Side-chain swaps at the interface of a minibinder with MraZ

The surface covered by the binder on MraZ, a bacterial transcriptional regulator, consisted largely of leucines and phenylalanines from helices, strands and loops, interspersed with charged side chains. Against it lay a 73-residue minibinder of four helices. Nothing here rests on measurement, as every structure and outcome was computed.

Target sequence: MFMGEFQHSIDEKGRIIIPAKFRELLGTSFVVTRGLDHCLFVYPMEEWSLLEQKLKSLPLMKADARAFSRFFFSGATEVEWDKQGRINLPGNLRQYAKLEKECVIIGVSNRVEIWSKETWSEYCDHSEQSFNEIAEKLVDFDFDL

Starting binder sequence: SLERLAEYAEKAAKEGDRGGVIMAFVEYVRIYGVDDYPNLRKFVKFMLAATREYNPDDEEHIRFLEGMVKSLQ

Each mutant carried swaps in the binder and was compared with the running best from which it was made, initially the starting design.

The first mutant, A6L/Y37F, altered Ala6 in helix 1, which touched target Leu138, and Tyr37 in helix 3, which rested on target Pro59. By the model, it was less likely to bind. Leu6 additionally reached target Ile134 and Phe143, and Phe37 stayed on the proline, but binder Tyr8 lost its hydrogen bond to target Asp37. The added bulk may have nudged helix 1.

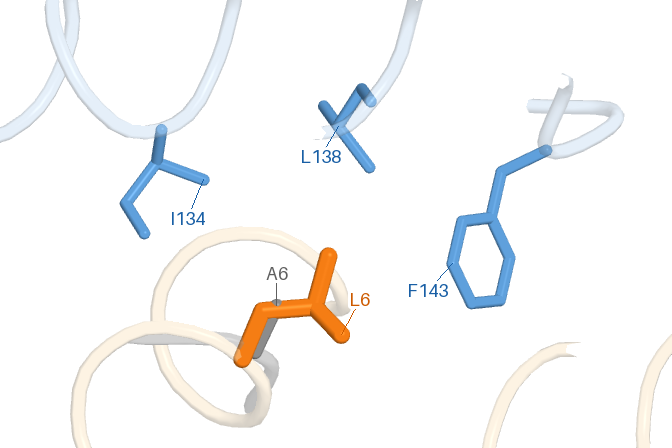
A6L is shown with the old side chain in gray, the new one in orange, and target Ile134, Leu138 and Phe143 in blue. Here and below, any dashes link polar atoms that lie close in one sampled model; the description keeps to bonds found in a majority of the models.

In R4I/Y37W/F64K, the swaps fell on Arg4, hydrogen-bonded to target Tyr123, on Tyr37, and on Phe64, which lay among target Asp64, Ala67, Phe68 and Phe71. This mutant was inferior by the score. Ile4 met target Phe131 and Trp37 retained target Pro59, whereas Lys64 kept only target Phe68. A charge in this mostly nonpolar patch was a plausible cause.

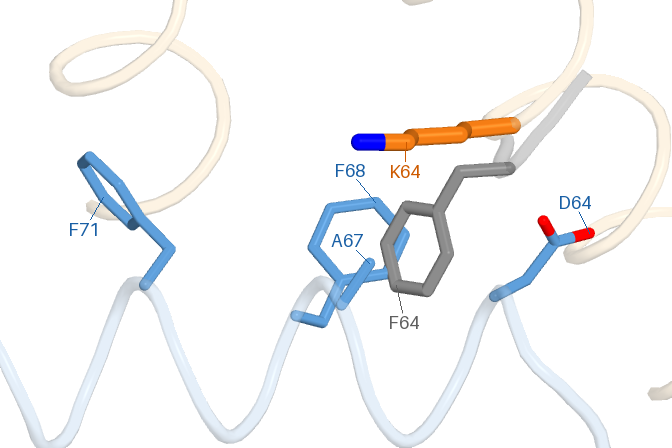
F64K is shown with target Asp64, Ala67, Phe68 and Phe71.

R4M/V34P again replaced the arginine, together with Val34, a loop residue against target Lys54 and Leu58. The model made it more likely to bind, and it became the running best. Met4 lay on target Phe131, Pro34 kept the valine's partners, and binder Arg30 gained a backbone hydrogen bond to target Lys54. Proline may have stiffened the loop usefully, although neither swap was tested alone.

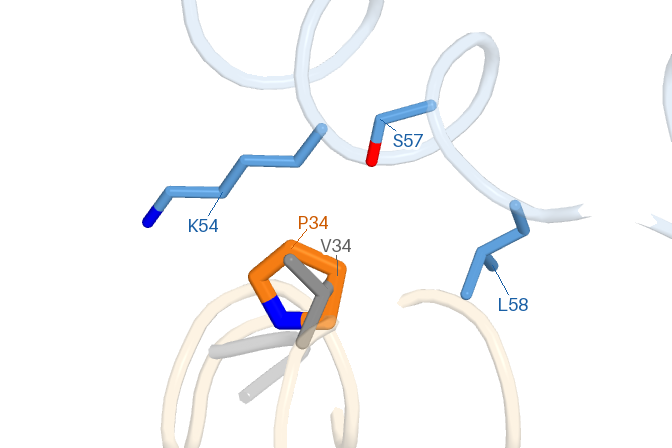
V34P is shown beside target Lys54, Ser57 and Leu58.

L2D/V26L changed Leu2, which contacted target Leu138, Phe143 and Leu145, and Val26 in helix 2, seated among target Leu51, Leu55 and Phe72. The result was far inferior by the score. Asp2 only grazed target Leu138, and Leu26 lost target Leu51. A carboxylate probably suited the nonpolar surroundings poorly, and the longer leucine may have crowded helix 2, where Ile22 and Met23 also shed contacts.

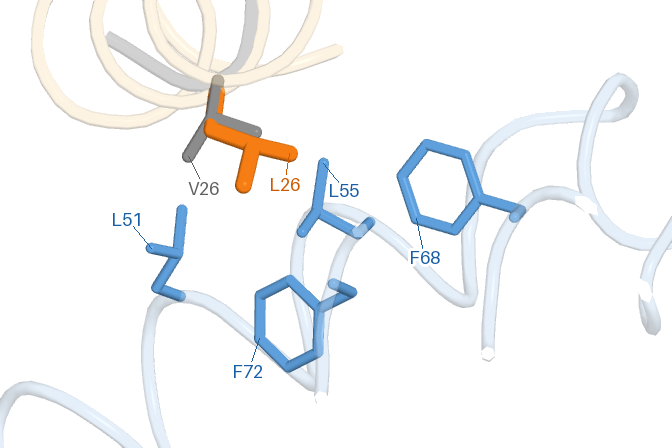
V26L is shown among target Leu51, Leu55, Phe68 and Phe72.

E7W/M68F replaced Glu7, which touched target Ile134 and hydrogen-bonded to His126 and Ser130, and Met68 in helix 4, which lay on target Leu60. The score was essentially unchanged, and neither swap was kept. Trp7 spread over the same target residues and Phe131, while the new phenylalanine stayed on target Leu60. Wider packing may have roughly repaid the lost hydrogen bonds.

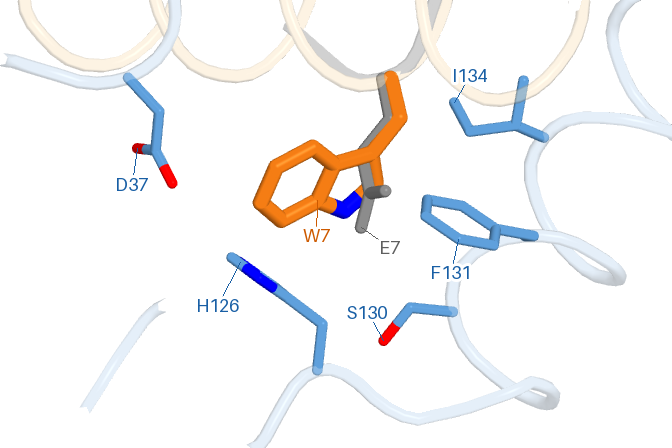
E7W is shown with target Asp37, His126, Ser130, Phe131 and Ile134.

A24L/Y54Q involved two marginal contacts, those of Ala24 in helix 2 with target Leu36 and of Tyr54 in helix 3 with target Lys137. Binding became far less likely, by the model. Leu24 now pressed on target Leu36, and Gln54 had no stable partner. These contacts hardly explained so large a decline, which may have reflected disturbed packing within the binder.

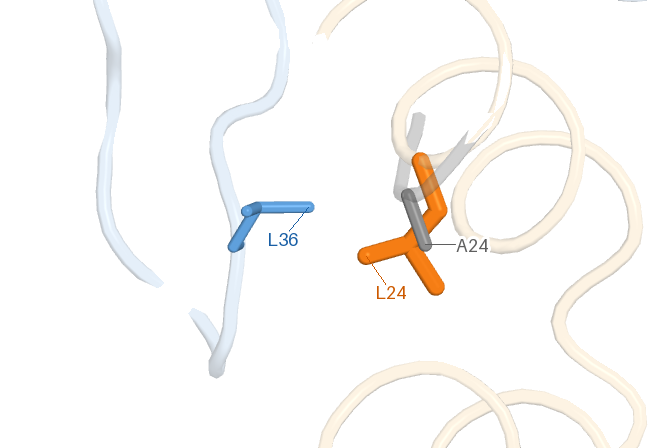
A24L is shown next to target Leu36.

A24Y/F43A enlarged the same alanine and truncated Phe43, a helix 3 ring lying against target Phe143. By the score, the mutant was inferior. Tyr24 still only brushed target Leu36, and Ala43 no longer engaged the target. An aromatic contact had apparently been surrendered with nothing in return.

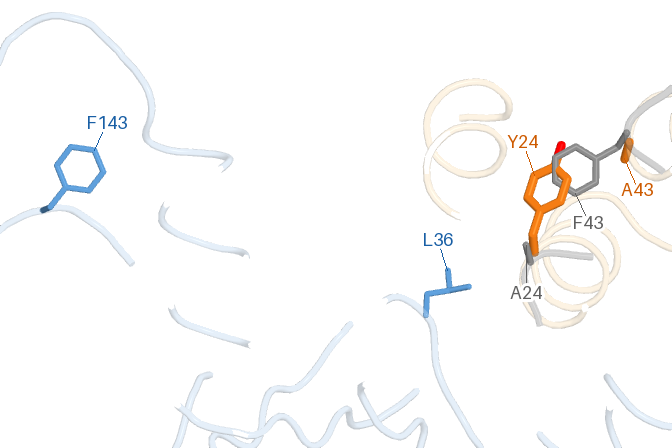
A24Y and F43A are shown with target Leu36 and Phe143.

I22Y/Y37T replaced Ile22 of helix 2, nested among target Phe68, Phe71 and Phe72, and the tyrosine on target Pro59. The model rated it less likely to bind. Tyr22 retained only target Phe71, and Thr37 lost the proline. Tyrosine was perhaps too large or polar for the aromatic cluster, and threonine too short to reach its partner.

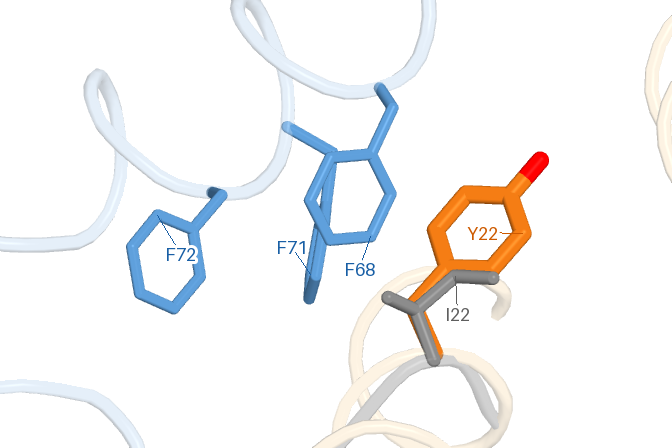
I22Y is shown against target Phe68, Phe71 and Phe72.

D17E/V29L/D36T altered Val29 in helix 2, which touched target Lys54 and Leu55, and two loop aspartates: Asp17 skimmed target His38 and Tyr96, while Asp36 had no lasting contact. It proved far inferior by the score. Leu29 added target Leu58, the loop positions remained largely unengaged, and binder Leu2 and Tyr32 lost target Leu145. The contacts left the size of the loss unexplained.

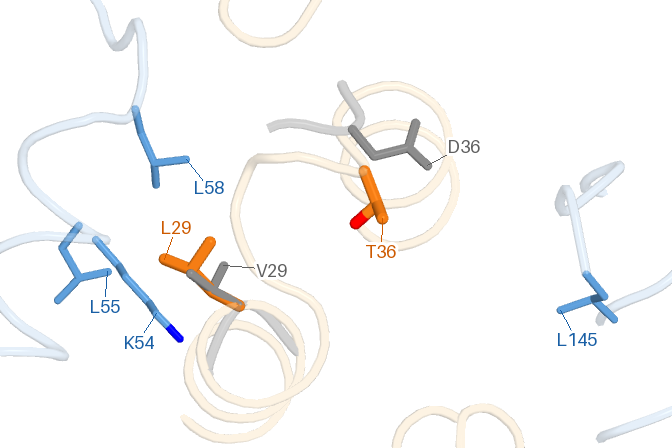
V29L and D36T are shown with target Lys54, Leu55, Leu58 and Leu145.

A6I/K42L changed the alanine facing target Leu138 and Lys42 in helix 3, which lay along target Asp142 and Phe143 and hydrogen-bonded to the aspartate's backbone. This mutant was less likely to bind, by the model. Ile6 gained no partners, Leu42 lost the hydrogen bond, and binder Leu2 came away from target Leu138, Phe143 and Leu145. Either swap could have loosened the predicted hold on the target's tail.

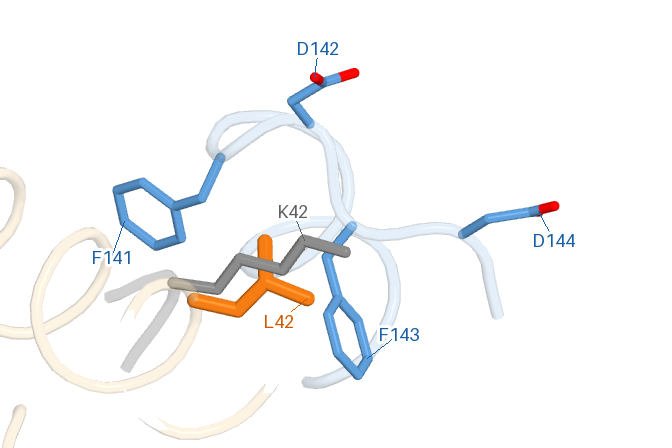
K42L is shown beside target Phe141, Asp142, Phe143 and Asp144.

Y37N/K45T shortened two helix 3 residues, Tyr37 on target Pro59 and Lys45 on target Phe141. The score marked it as inferior. Thr45 kept its partner, but neither Asn37 nor binder Leu72 held target Pro59, suggesting that the cost lay in uncovering the proline.

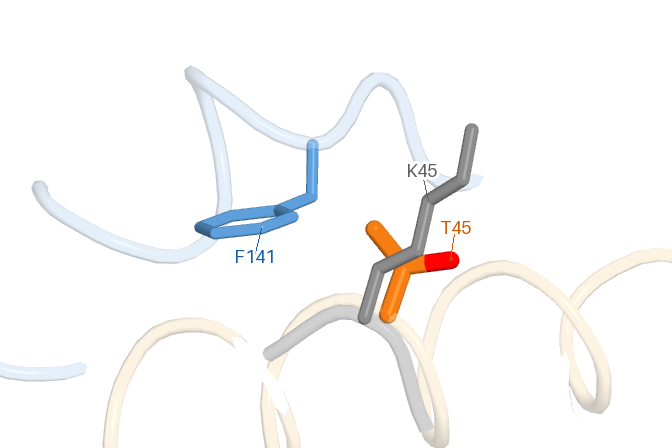
K45T is shown against target Phe141.

A24K/Y28F/Y54F replaced Ala24, Tyr28 and Tyr54, which made only glancing contact with the target at Leu36, at Phe143 and Leu145, and at Lys137, respectively. By the model, it was far less likely to bind. Lys24 leaned on target Leu36, neither phenylalanine engaged the target, and the binder shifted position. A long, charged side chain may have been hard to accommodate, though the missing hydroxyls could also have mattered.

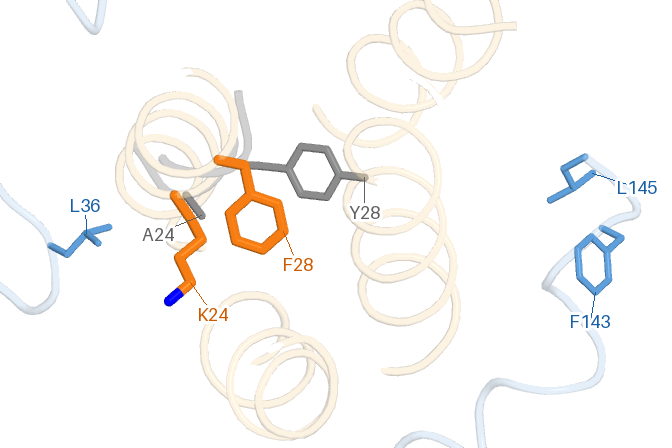
A24K and Y28F are shown with target Leu36, Phe143 and Leu145.

H61F/L72F changed His61 in helix 4, which touched target Phe71, and Leu72 in the terminal loop, which touched target Pro59. It was superior by the score and became the running best, with R4M/V34P retained. Phe61 stayed on target Phe71, while binder Phe72 spanned target Leu58, Pro59 and Leu60. Broader coverage of that loop, a less polar ring at position 61, or both probably accounted for the gain.

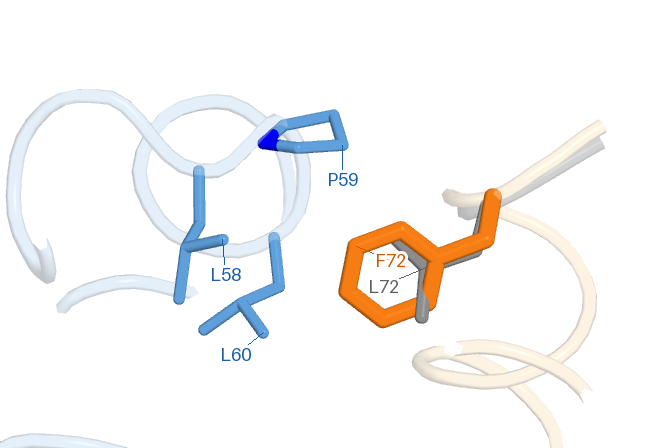
L72F is shown with target Leu58, Pro59 and Leu60.

Y8A/G19Y/F64L altered Tyr8 in helix 1, lying on target Leu36 and Asp37; Gly19 in helix 2, scarcely reaching target Arg34 and Phe71; and Phe64, in the patch around target Phe68. The model judged it more likely to bind, and all three swaps were carried forward. Ala8 largely withdrew, Tyr19 settled against target Arg34 and Phe71, and Leu64 kept all the phenylalanine's partners. The new tyrosine may have filled vacant space, while leucine, unlike the earlier lysine, preserved nonpolar packing.

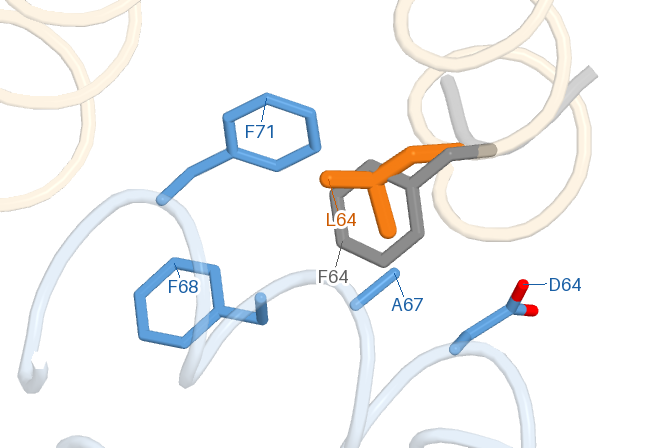
F64L is shown among target Asp64, Ala67, Phe68 and Phe71.

Y37V/F72V removed two binder rings, Tyr37 on target Pro59 and Phe72, now on target Leu58 and Pro59. The mutant was far inferior by the score. Val37 made no steady contact, and Val72 merely grazed target Leu60. Valines were presumably too short to cover this loop.

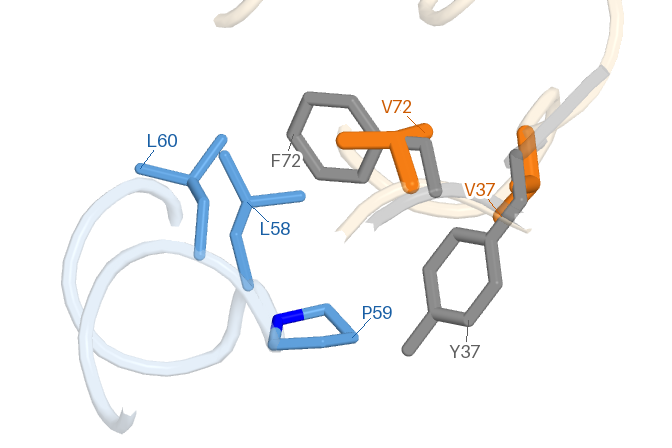
F72V and Y37V are shown beside target Leu58, Pro59 and Leu60.

A24I/R30E replaced the alanine near target Leu36 and Arg30 in helix 2, which touched target Leu51 and Lys54 and sat near the like charge of target Arg111. Binding was far less likely, by the model. Yet Glu30 formed a salt bridge with target Arg111 and hydrogen bonds to target Tyr43 and Asn110, and Ile24 met target Leu36. These gains did not explain the outcome. Crowding at position 24 was a possible cause, as were losses elsewhere, including binder Glu60's salt bridge to target Arg70.

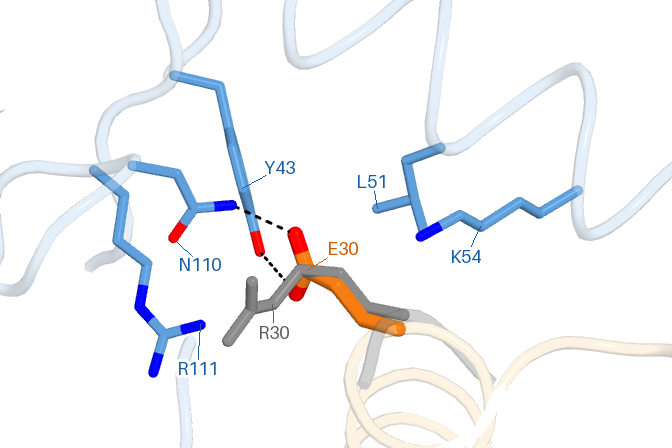
R30E is shown with target Tyr43, Leu51, Lys54, Asn110 and Arg111.

The best design overall was therefore R4M/Y8A/G19Y/V34P/H61F/F64L/L72F. It was far superior to the start by the score, and its interface was predicted with confidence.

Final binder sequence: SLEMLAEAAEKAAKEGDRYGVIMAFVEYVRIYGPDDYPNLRKFVKFMLAATREYNPDDEEFIRLLEGMVKSFQ

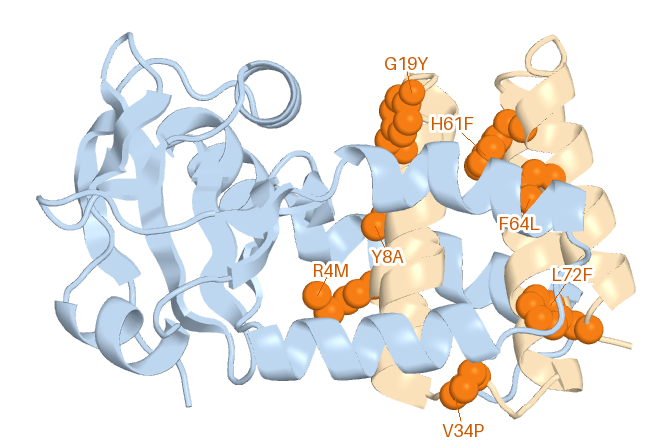
The final complex is shown with the target in pale blue, the binder in pale orange, and side chains that differ from the start as orange spheres.

Taken together, the predictions favored a nonpolar face on helix 2, with binder Ile22, Met23, Phe25, Val26 and Val29 fitted to the target's leucines and phenylalanines. They favored aromatic rings at binder positions 19 and 61 around target Phe71, a hydrophobic residue at 64, and Tyr37 with a phenylalanine at 72 over target Pro59. Binder Met4 and Pro34 were favored as a pair. The target's tail was held by nonpolar Leu2, Phe43 and Phe46 and by the hydrogen bond from Lys42, while binder Glu10, Lys11, Glu27 and Glu60 supplied salt bridges.

The predictions disfavored mutants that put charge at binder positions 2 or 64, shortened 37, 43 or 72, or enlarged 6, 22, 26 or 29. Every mutant that enlarged Ala24 or replaced Tyr37 fared worse, although swaps always came in groups, so single-position preferences remained inferences. Added contacts alone were no guarantee of improvement, and the favored pattern kept compact side chains where they already fitted and placed rings against target Phe71 and Pro59.